# Reading a nanobody interface on a CheC domain protein

The starting design is a nanobody (VHH) whose three CDR loops rest on a mostly helical face of a CheC domain protein from Leptospiraceae.

Target sequence: MKAEYVNPFLQAASLVFNQLLQVDLIRGKTVVKNSLAPGQEIAIYIDVTGPVNGRVIYSMTSDGARKIFEKLGGTPESFDQEYRDVLGEIANMITGNALNIFLSRNEFLDVSVPVVVDTRTTPFPAKNDTTLGLNMYSPLGMIDINISLREAA

Starting nanobody: QVQLVESGGGLVQAGGSLRLSCAASGRTFSYFSMGWFRQAPGKEREFVAAIRGRDGETYYADSVKGRFTISRDNAKNTVYLQMNSLKPEDTAVYYCAAVLGERPIRSVDDAFYWGQGTQVTVSS

Modelled complex:
């Protein structure tokens, strides 16, 4: 796990929130830890394979998830049916933008379909892994990003 | 995750018409802004038309205004480009583009997803 992932993920998250949601993200705490797990109720994970391998987890409160969903034009009535796909796409955009910095032309990066877990009702598949944790704040709530990625041999 | 598949390209005489289709995957299609771009040999990919998901507002490059019409069918997860009064200068590979949100796709940098492209050839 390399500290060099800090700035790409901070920049990508800021870019996506600014362009997509018209809000600024303010950098919070950055930590290294031994647990790859979400810090908040609604978690989204993406598995990455190719020149870089591992998992990225984005998490937020349920209130934050609703605010983001409604900022994109979702209605309260459609939240339960649609929020997973919409928030999953935000995670795709952040992950794609962050990892693009590390890829040379002609490299392929395979990312999984985002998996959205409401940890209040469904156990999250945590791992004991060296993890970089990033906290970022907005008017829509805090977003934490937990990263365990390694360059392939 | 969104996959885009274009169809409807082909060979047509100048003055003719073609309709391109772009099928998109996923349940959240209406949250996406969609667009069409084109790339002629030796040229950069250029904007053709865009349509927003929420209100269906449309945007066109000056070179195609009045001849091309973009539309969408959210029930079919499909965006269309009706191309009328085609000119040899319209010859290009046409690409479907998508991005989540309300910002219209008017430049290559606005798009996050791309289709594989479909060839349109307009003969003299």
């Amino acid at each position: 796990m390399k500290a060099e992932y800090v700035n790409p993920f901070l920049q990508a998250a800021s870019l996506v929130f600014n362009q997509l949601l018209q809000v600024d993200l303010i950098r919070g705490k950055t930590v290294v830890k031994n647990s790859l797990a979400p810090g908040q109720e609604i978690a989204i994970y993406i598995d990455v394979t190719g020149p870089v391998n591992g998992r990225v987890i984005y998490s937020m409160t349920s209130d934050g998830a609703r605010k983001i969903f409604e900022k994109l034009g979702g209605t309260p009535e459609s939240f339960d049916q649609e929020y997973r796909d919409v928030l999953g796409e935000i995670a795709n955009m952040i992950t794609g933008n962050a990892l693009n910095i590390f890829l040379s032309r002609n490299e392929f990066l395979d990312v999984s379909v985002p998996v959205v877990v409401d940890t209040r009702t469904t156990p999250f598949p945590a791992k004991n892994d060296t993890t970089l944790g990033l906290n970022m704040y907005s008017p829509l709530g805090m977003i934490d990003i937990n990263i365990s990625l390694r360059e392939a041999a | 995750q969104v996959q885009l598949v274009e169809s409807g390209g082909g060979l047509v005489q100048a003055g003719g018409s073609l309709r391109l289709s772009c099928a998109a995957s996923g349940r959240t299609f209406s949250y996406f802004s969609m667009g069409w771009f084109r790339q002629a040999p030796g040229k950069e990919r250029e904007f053709v038309a865009a349509i927003r998901g929420r209100d269906g507002e449309t945007y066109y490059a000056d070179s195609v205004k009045g001849r091309f019409t973009i539309s969408r069918d959210n029930a079919k997860n499909t965006v269309y480009l009706q191309m009328n009064s085609l000119k040899p200068e319209d010859t290009a590979v046409y690409y479907c583009a998508a991005v989540l949100g309300e910002r219209p796709i008017r430049s290559v940098d606005d798009a996050f997803y791309w289709g594989q492209g479909t060839q349109v050839t307009v003969s003299s």

Every structure and binding effect here is computed, not measured. Numbering runs sequentially along each chain, not by an antibody scheme.

In CDR1, Thr28 lies against target Asp85 and Val86, Tyr31 against target Phe69, Leu72, Gly74 and Val86, and Phe32 against target Glu89. Arg54 of CDR2 reaches target Gly73. From CDR3, Leu100, Phe112 and Tyr113 gather around target Glu89, Asn92 and Met93.

Each step mutates the reference, meaning the best nanobody so far.

## CDR3 and its CDR1 neighbours

Step 1 is Val99Ile/Leu100Met/Glu102Gln. Val99 grazes target Met93, Leu100 touches target Leu20, Glu89 and Met93, and Glu102 has no stable partner. Predicted affinity increases, and this becomes the reference. Ile99 meets target Gln19 and Leu20, Met100 spans target Leu20, Leu72, Val86 and Glu89, and Gln102 hydrogen-bonds to the backbone of target Leu72. Better filling between the helices and the new bond plausibly help, though the credit cannot be divided.

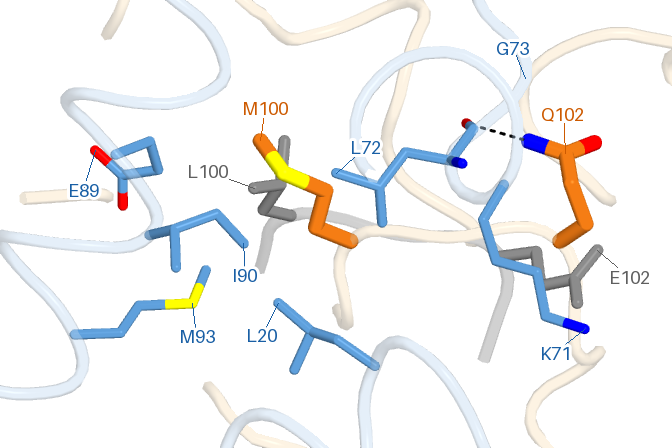
Leu100Met/Glu102Gln near target Leu20, Leu72 and Glu89, with old side chains gray, new ones orange and target residues blue. Only one of the repeated predictions is pictured each time, with dashes for its possible hydrogen bonds; the text goes by what most predictions agree on, which may be fewer bonds.

Step 2 makes Arg27Thr/Gly101Ala/Tyr113Leu. Arg27 forms a salt bridge with target Asp85, Gly101 skims target Leu20 and Leu72, and Tyr113 hydrogen-bonds to target Glu89 while leaning on Met93. Computed binding goes down sharply, and no reliable pose emerges. Removing the partners of two target carboxylates is a possible cause.

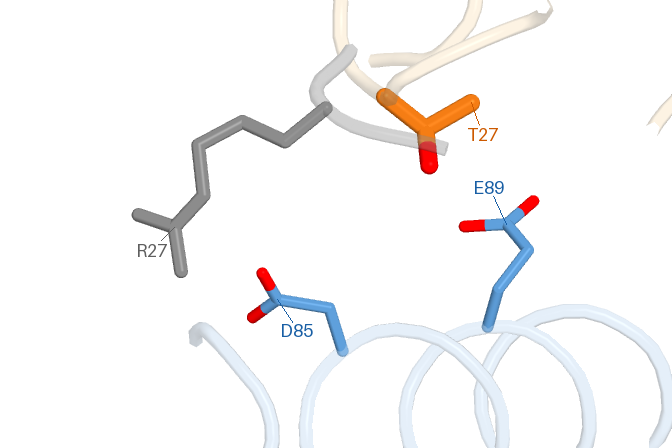
Arg27Thr, overlaid on the reference pose, beside target Asp85 and Glu89.

Step 3, Arg27Trp/Tyr31Asn/Tyr113Phe, changes the same two carboxylate partners along with Tyr31, which covers the target patch around Phe69 and hydrogen-bonds to Glu82. The variant is far inferior by the score and cannot be placed with confidence. It probably gives up too many polar links and too much ring packing at once.

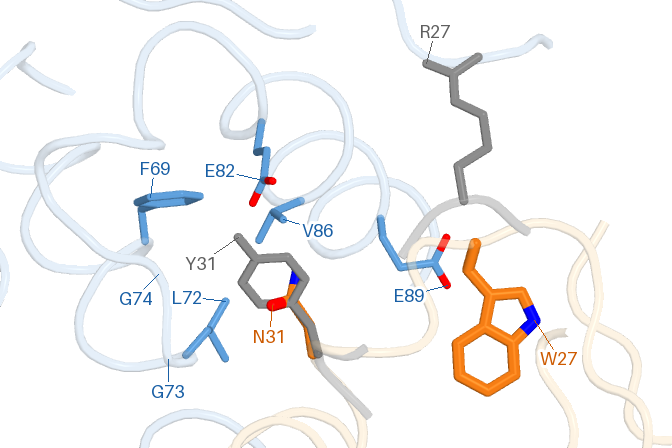
Tyr31Asn/Arg27Trp, overlaid on the reference pose, with target Phe69, Leu72, Glu82 and Glu89.

Step 4 tries Ile99Val/Met100Leu/Phe112Asp. Ile99 and Met100 both touch target Leu20, while Phe112 covers target Leu15, Val16, Leu20, Met93 and Asn97. Predicted affinity falls steeply, leaving the pose uncertain. Burying a carboxylate on a largely nonpolar patch should be costly, and the two reversions may add to the loss.

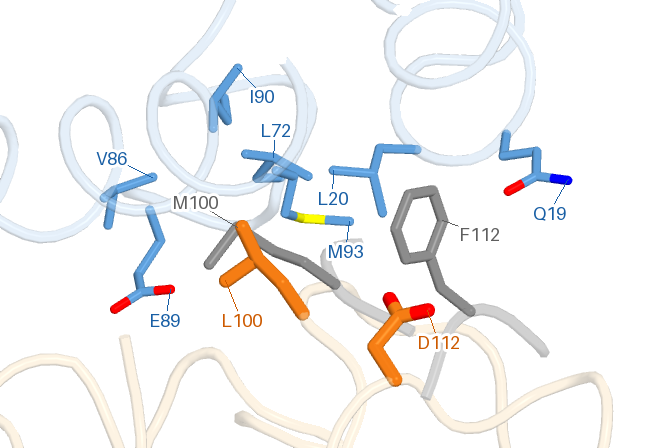
Met100Leu/Phe112Asp with target Gln19, Leu20, Leu72 and Met93.

In step 5, Thr28Val/Gly101Asp/Tyr113Ile replaces the threonine on target Asp85 and Val86, the glycine near target Leu20 and the tyrosine bonded to target Glu89. Predicted affinity decreases greatly, with no dependable pose. A new negative charge near leucines and a lost hydrogen bond are both candidate explanations.

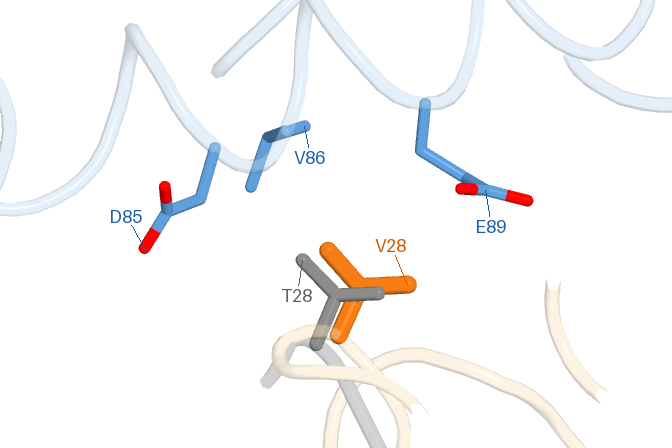
Thr28Val, overlaid on the reference pose, beside target Asp85, Val86 and Glu89.

Step 6 is Asp110Phe/Tyr113Phe. Asp110 only brushes target Gln19, and Tyr113 offers its hydroxyl to target Glu89. Computed binding goes far down, and the pose is unresolved. Phenylalanine keeps the ring but lacks the hydroxyl, which suggests that the bond matters, although added bulk at 110 could also be responsible.

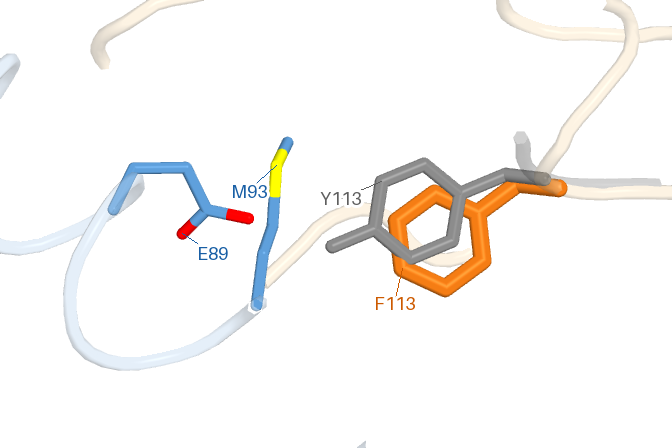
Tyr113Phe, overlaid on the reference pose, with target Glu89 and Met93.

Step 7, Gln102Trp/Phe112Met/Tyr113Met, replaces the glutamine bonded to target Leu72 and both rings on target Met93. Predicted affinity falls a long way, with no trustworthy pose to inspect. Flexible methionines may substitute poorly for flat rings, and two hydrogen bonds are also at risk.

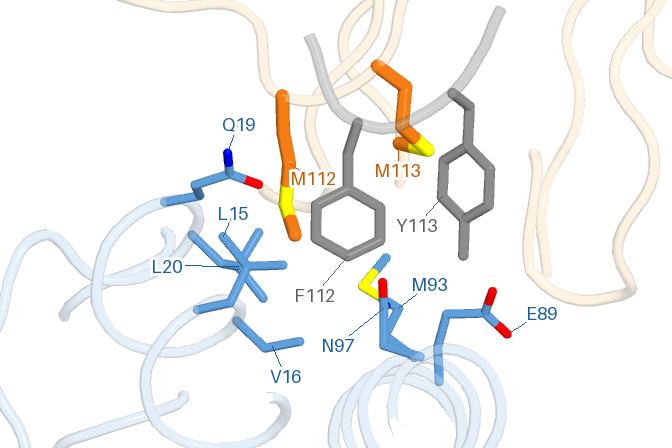
Phe112Met/Tyr113Met with target Val16, Leu20, Glu89 and Met93.

Step 8 makes Met100Leu/Phe112Val. Met100 stretches from target Leu20 to Val86, and Phe112 fills the target patch around Val16 and Met93. This variant is inferior by the score. Leu100 no longer reaches target Val86, Val112 keeps only target Met93, and binder Phe32 and Tyr113 lose their packing on that methionine. Shorter side chains seem to leave the surface underfilled.

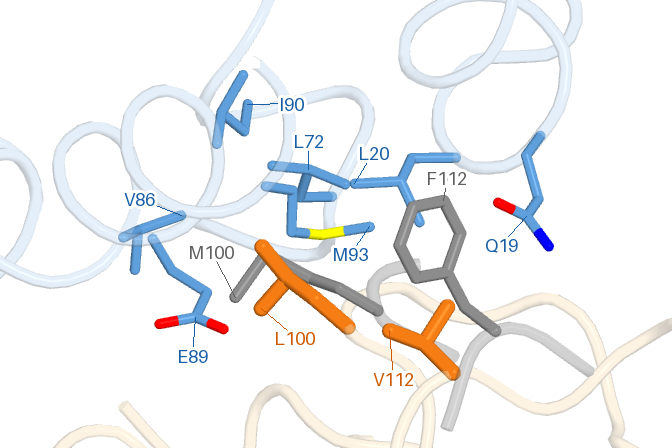
Met100Leu/Phe112Val with target Leu20, Val86 and Met93.

## The rim at target Gln19 and Gln22

Step 9 is Arg103Lys/Asp109Glu. Arg103 rests on target Gln22, and Asp109 scarcely reaches target Gln19. Predicted affinity rises, and both mutations are carried forward. Lys103 keeps the Gln22 contact, while Glu109 gains a backbone hydrogen bond to Gln19. As both charges are conserved, a better local fit is the likely reason.

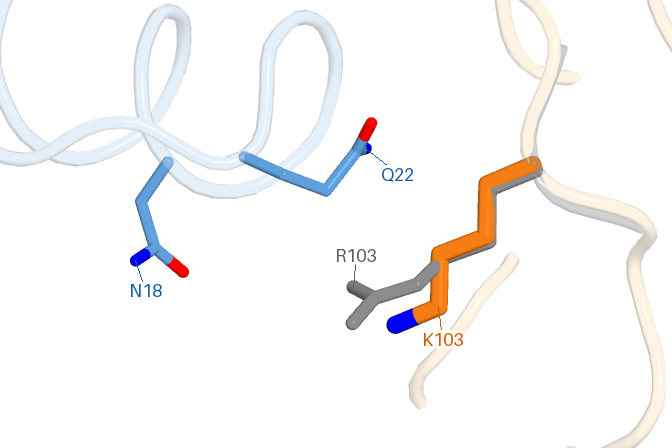
Arg103Lys beside target Asn18 and Gln22.

## The target's Gly73 loop and adjoining helices

Step 10 tries Arg54Gly/Met100Leu. Arg54 hydrogen-bonds to the backbone of target Gly73, and Met100 contacts target Leu20, Leu72, Val86 and Glu89. Computed binding goes down. Gly54 has no lasting contact, Leu100 trades target Val86 for Met93, and binder Phe112 loses target Leu15 and Leu20. Either mutation could account for the decline.

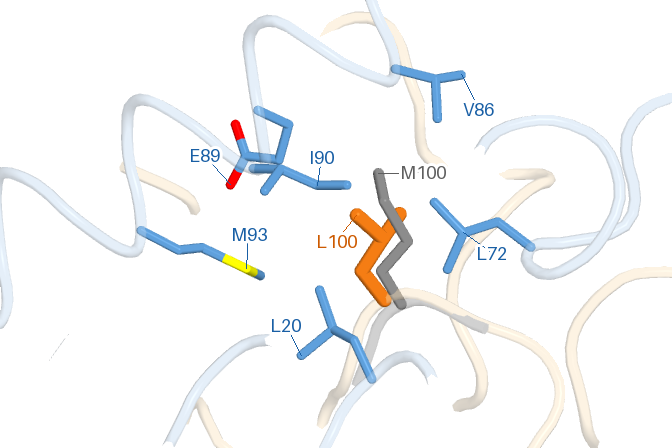
Met100Leu among target Leu20, Leu72, Val86 and Met93.

Step 11, Tyr31Trp/Arg54Ile, alters the ring bonded to target Glu82 and the arginine bonded to target Gly73. Predicted affinity decreases. Trp31 keeps the tyrosine's partners and adds Gly73, but Ile54 touches that glycine without a hydrogen bond, and binder Thr28 loses target Val86. The larger ring may displace its neighbours or simply fail to repay the lost bond.

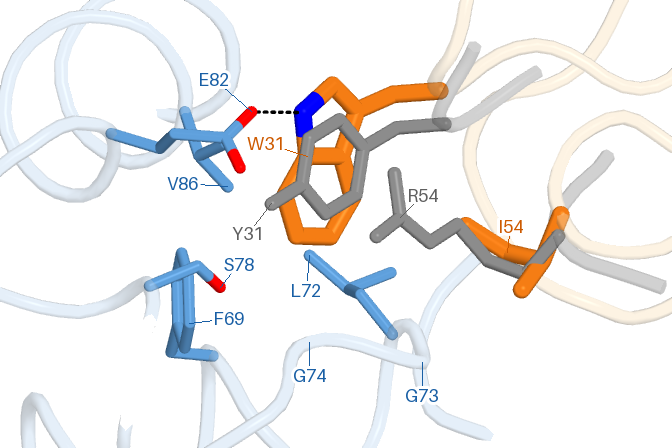
Tyr31Trp/Arg54Ile with target Phe69, Gly73 and Glu82.

Step 12 makes Tyr31Phe/Gly53Ala. Tyr31 combines ring packing with its bond to target Glu82, whereas Gly53 has no regular target contact. The result is superior by the score and becomes the reference. Phe31 keeps the packing without the bond, and Ala53 gains no partner, so the contacts do not explain the gain. Perhaps a plain ring is easier to bury, or alanine steadies CDR2.

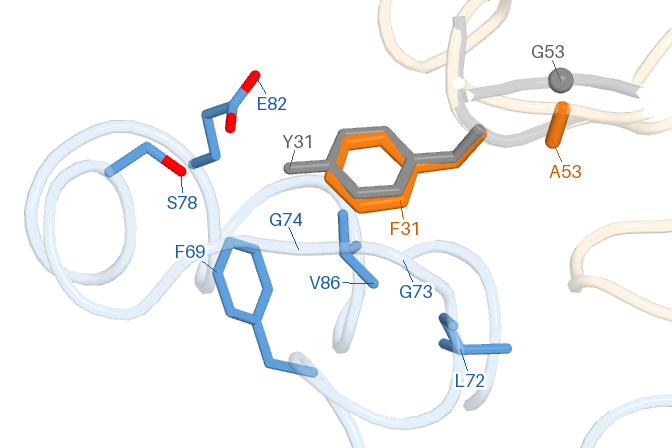
Tyr31Phe/Gly53Ala with target Phe69, Leu72, Glu82 and Val86.

Step 13 is Phe31Ser/Gly101Ser. Phe31 covers target Phe69, Leu72, Gly74, Glu82 and Val86, and Gly101 lightly touches target Leu20 and Leu72. Predicted affinity falls sharply, and no convincing pose is found. Serine is presumably too small and polar to replace the ring, and a side chain at 101 may strain CDR3.

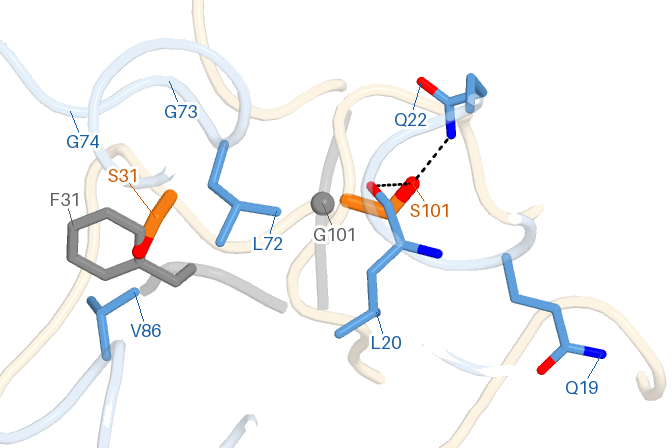
Phe31Ser/Gly101Ser with target Leu20, Leu72 and Val86.

## The nonpolar patches and their polar borders

Step 14 tries Gln102Ala/Lys103Arg/Phe112Val. Gln102 bonds to target Leu72, Lys103 meets target Gln22, and Phe112 sits on target Val16, Leu20 and Met93. Computed binding goes down by a wide margin. Ala102 loses the bond, Val112 packs only against target Gln19, and binder Ile99 and Glu109 let go of that glutamine. A new bond from Arg103 to its backbone apparently cannot compensate.

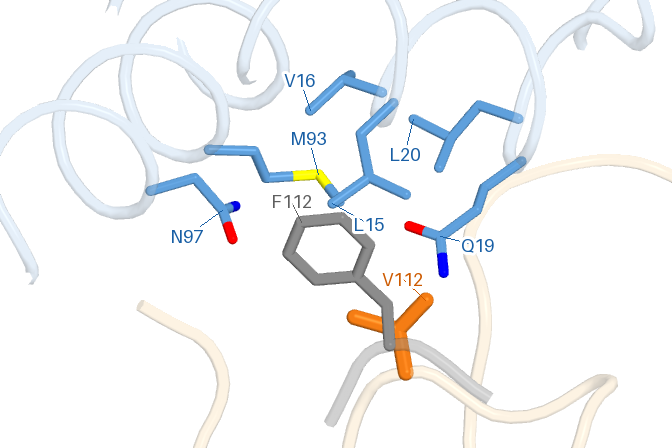
Phe112Val with target Val16, Gln19, Leu20 and Met93.

Step 15 is Arg54Lys/Ala111Ser/Tyr113Val. In this reference, Arg54 both bonds to target Gly73 and forms a salt bridge with target Glu82. Ala111 grazes target Gln19, and Tyr113 bonds to target Glu89. Predicted affinity decreases. Lys54 merely rests on Gly73, Ser111 stays marginal, and Val113 has no steady partner, so lost polar links probably matter. A pose survives without the tyrosine, however, with the backbone of binder Val2 now bonding to Glu89.

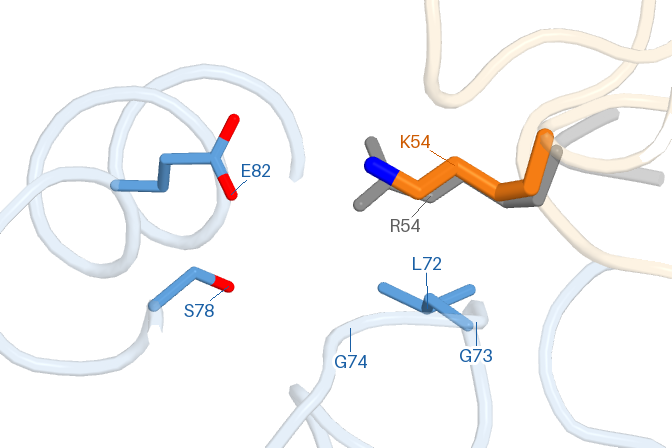
Arg54Lys beside target Gly73 and Glu82.

Step 16, Phe32Trp/Arg54Lys, changes the ring on target Glu89 and Met93 and the arginine linking target Gly73 and Glu82. Computed binding is essentially unchanged, so the reference stays. Trp32 keeps the same partners, and Lys54 retains only packing on Gly73. Either the arginine's polar links are worth little or the tryptophan offsets their loss.

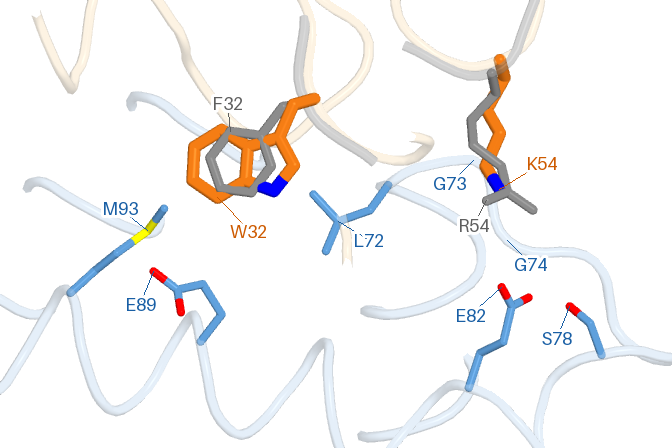
Arg54Lys/Phe32Trp with target Gly73, Glu82, Glu89 and Met93.

Step 17 makes Ile99Leu/Gln102Ser/Phe112Met. Ile99 touches target Gln19 and Leu20, Gln102 bonds to target Leu72, and Phe112 covers target Val16, Leu20 and Met93. The variant is inferior by the score. Leu99 loses Leu20, Ser102 makes only glancing contacts, and Met112 exchanges Val16 for Gln19. Shape and reach appear to matter even when polarity is preserved.

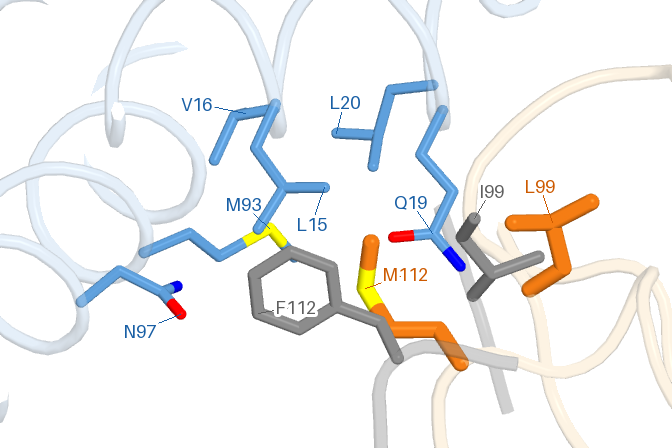
Phe112Met/Ile99Leu with target Val16, Gln19, Leu20 and Met93.

Step 18 is Thr28Lys/Phe31Tyr. Thr28 lies on target Asp85 and Val86, and Phe31 on the target patch around Phe69. Predicted affinity falls. Lys28 reaches target Glu82 and Tyr31 hydrogen-bonds to it, but binder Arg54 loses its salt bridge there and Gln102 its bond to target Leu72. Crowding around one carboxylate may disturb more than it adds.

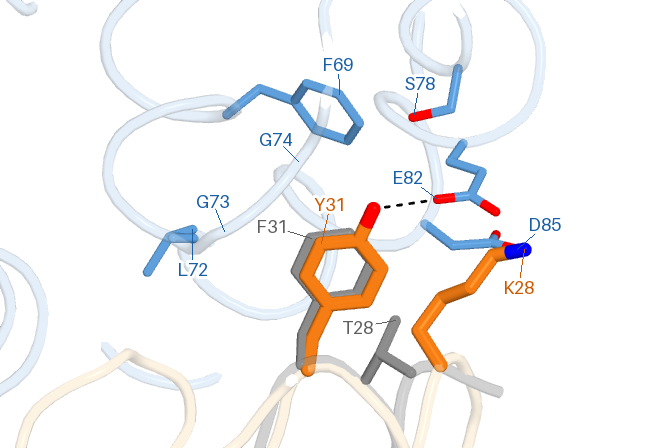
Phe31Tyr/Thr28Lys with target Phe69, Glu82 and Asp85.

## The whole interface

The best design is the reference from step 12, carrying Tyr31Phe/Gly53Ala/Val99Ile/Leu100Met/Glu102Gln/Arg103Lys/Asp109Glu. Its predicted affinity is far above that of the start, and its interface is modelled with confidence.

Final nanobody: QVQLVESGGGLVQAGGSLRLSCAASGRTFSFFSMGWFRQAPGKEREFVAAIRARDGETYYADSVKGRFTISRDNAKNTVYLQMNSLKPEDTAVYYCAAIMGQKPIRSVEDAFYWGQGTQVTVSS

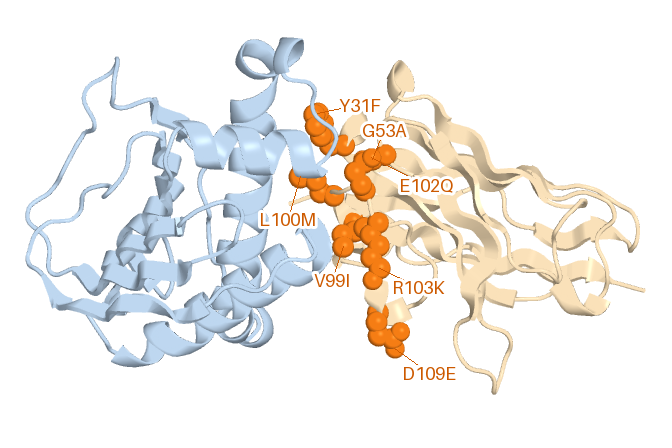
The final complex, with the target pale blue, the binder pale orange and side chains that differ from the start as orange spheres.

Because mutations always come in groups here, preferences at single positions are inferences. The predictions favor a nonpolar core on the binder: Phe31 against target Phe69, Leu72 and Val86, Ile99 and a long Met100 around target Leu20, and Phe112 over target Val16, Leu20 and Met93. Position 32 appears to accept phenylalanine or tryptophan.

Around this core, they favor polar partners with enough reach: Arg27 for target Asp85, Tyr113 for target Glu89, Gln102 for the backbone of target Leu72, and Lys103 with Glu109 at the target's glutamine rim. Arg54 suits target Gly73 and Glu82, although lysine is tolerated alongside Trp32.

The predictions argue against small or polar replacements for the rings at 31 and 112, leucine at 100, and short side chains at 102. Every variant that replaces Gly101 or Tyr113 also has lower predicted affinity, so both are best kept.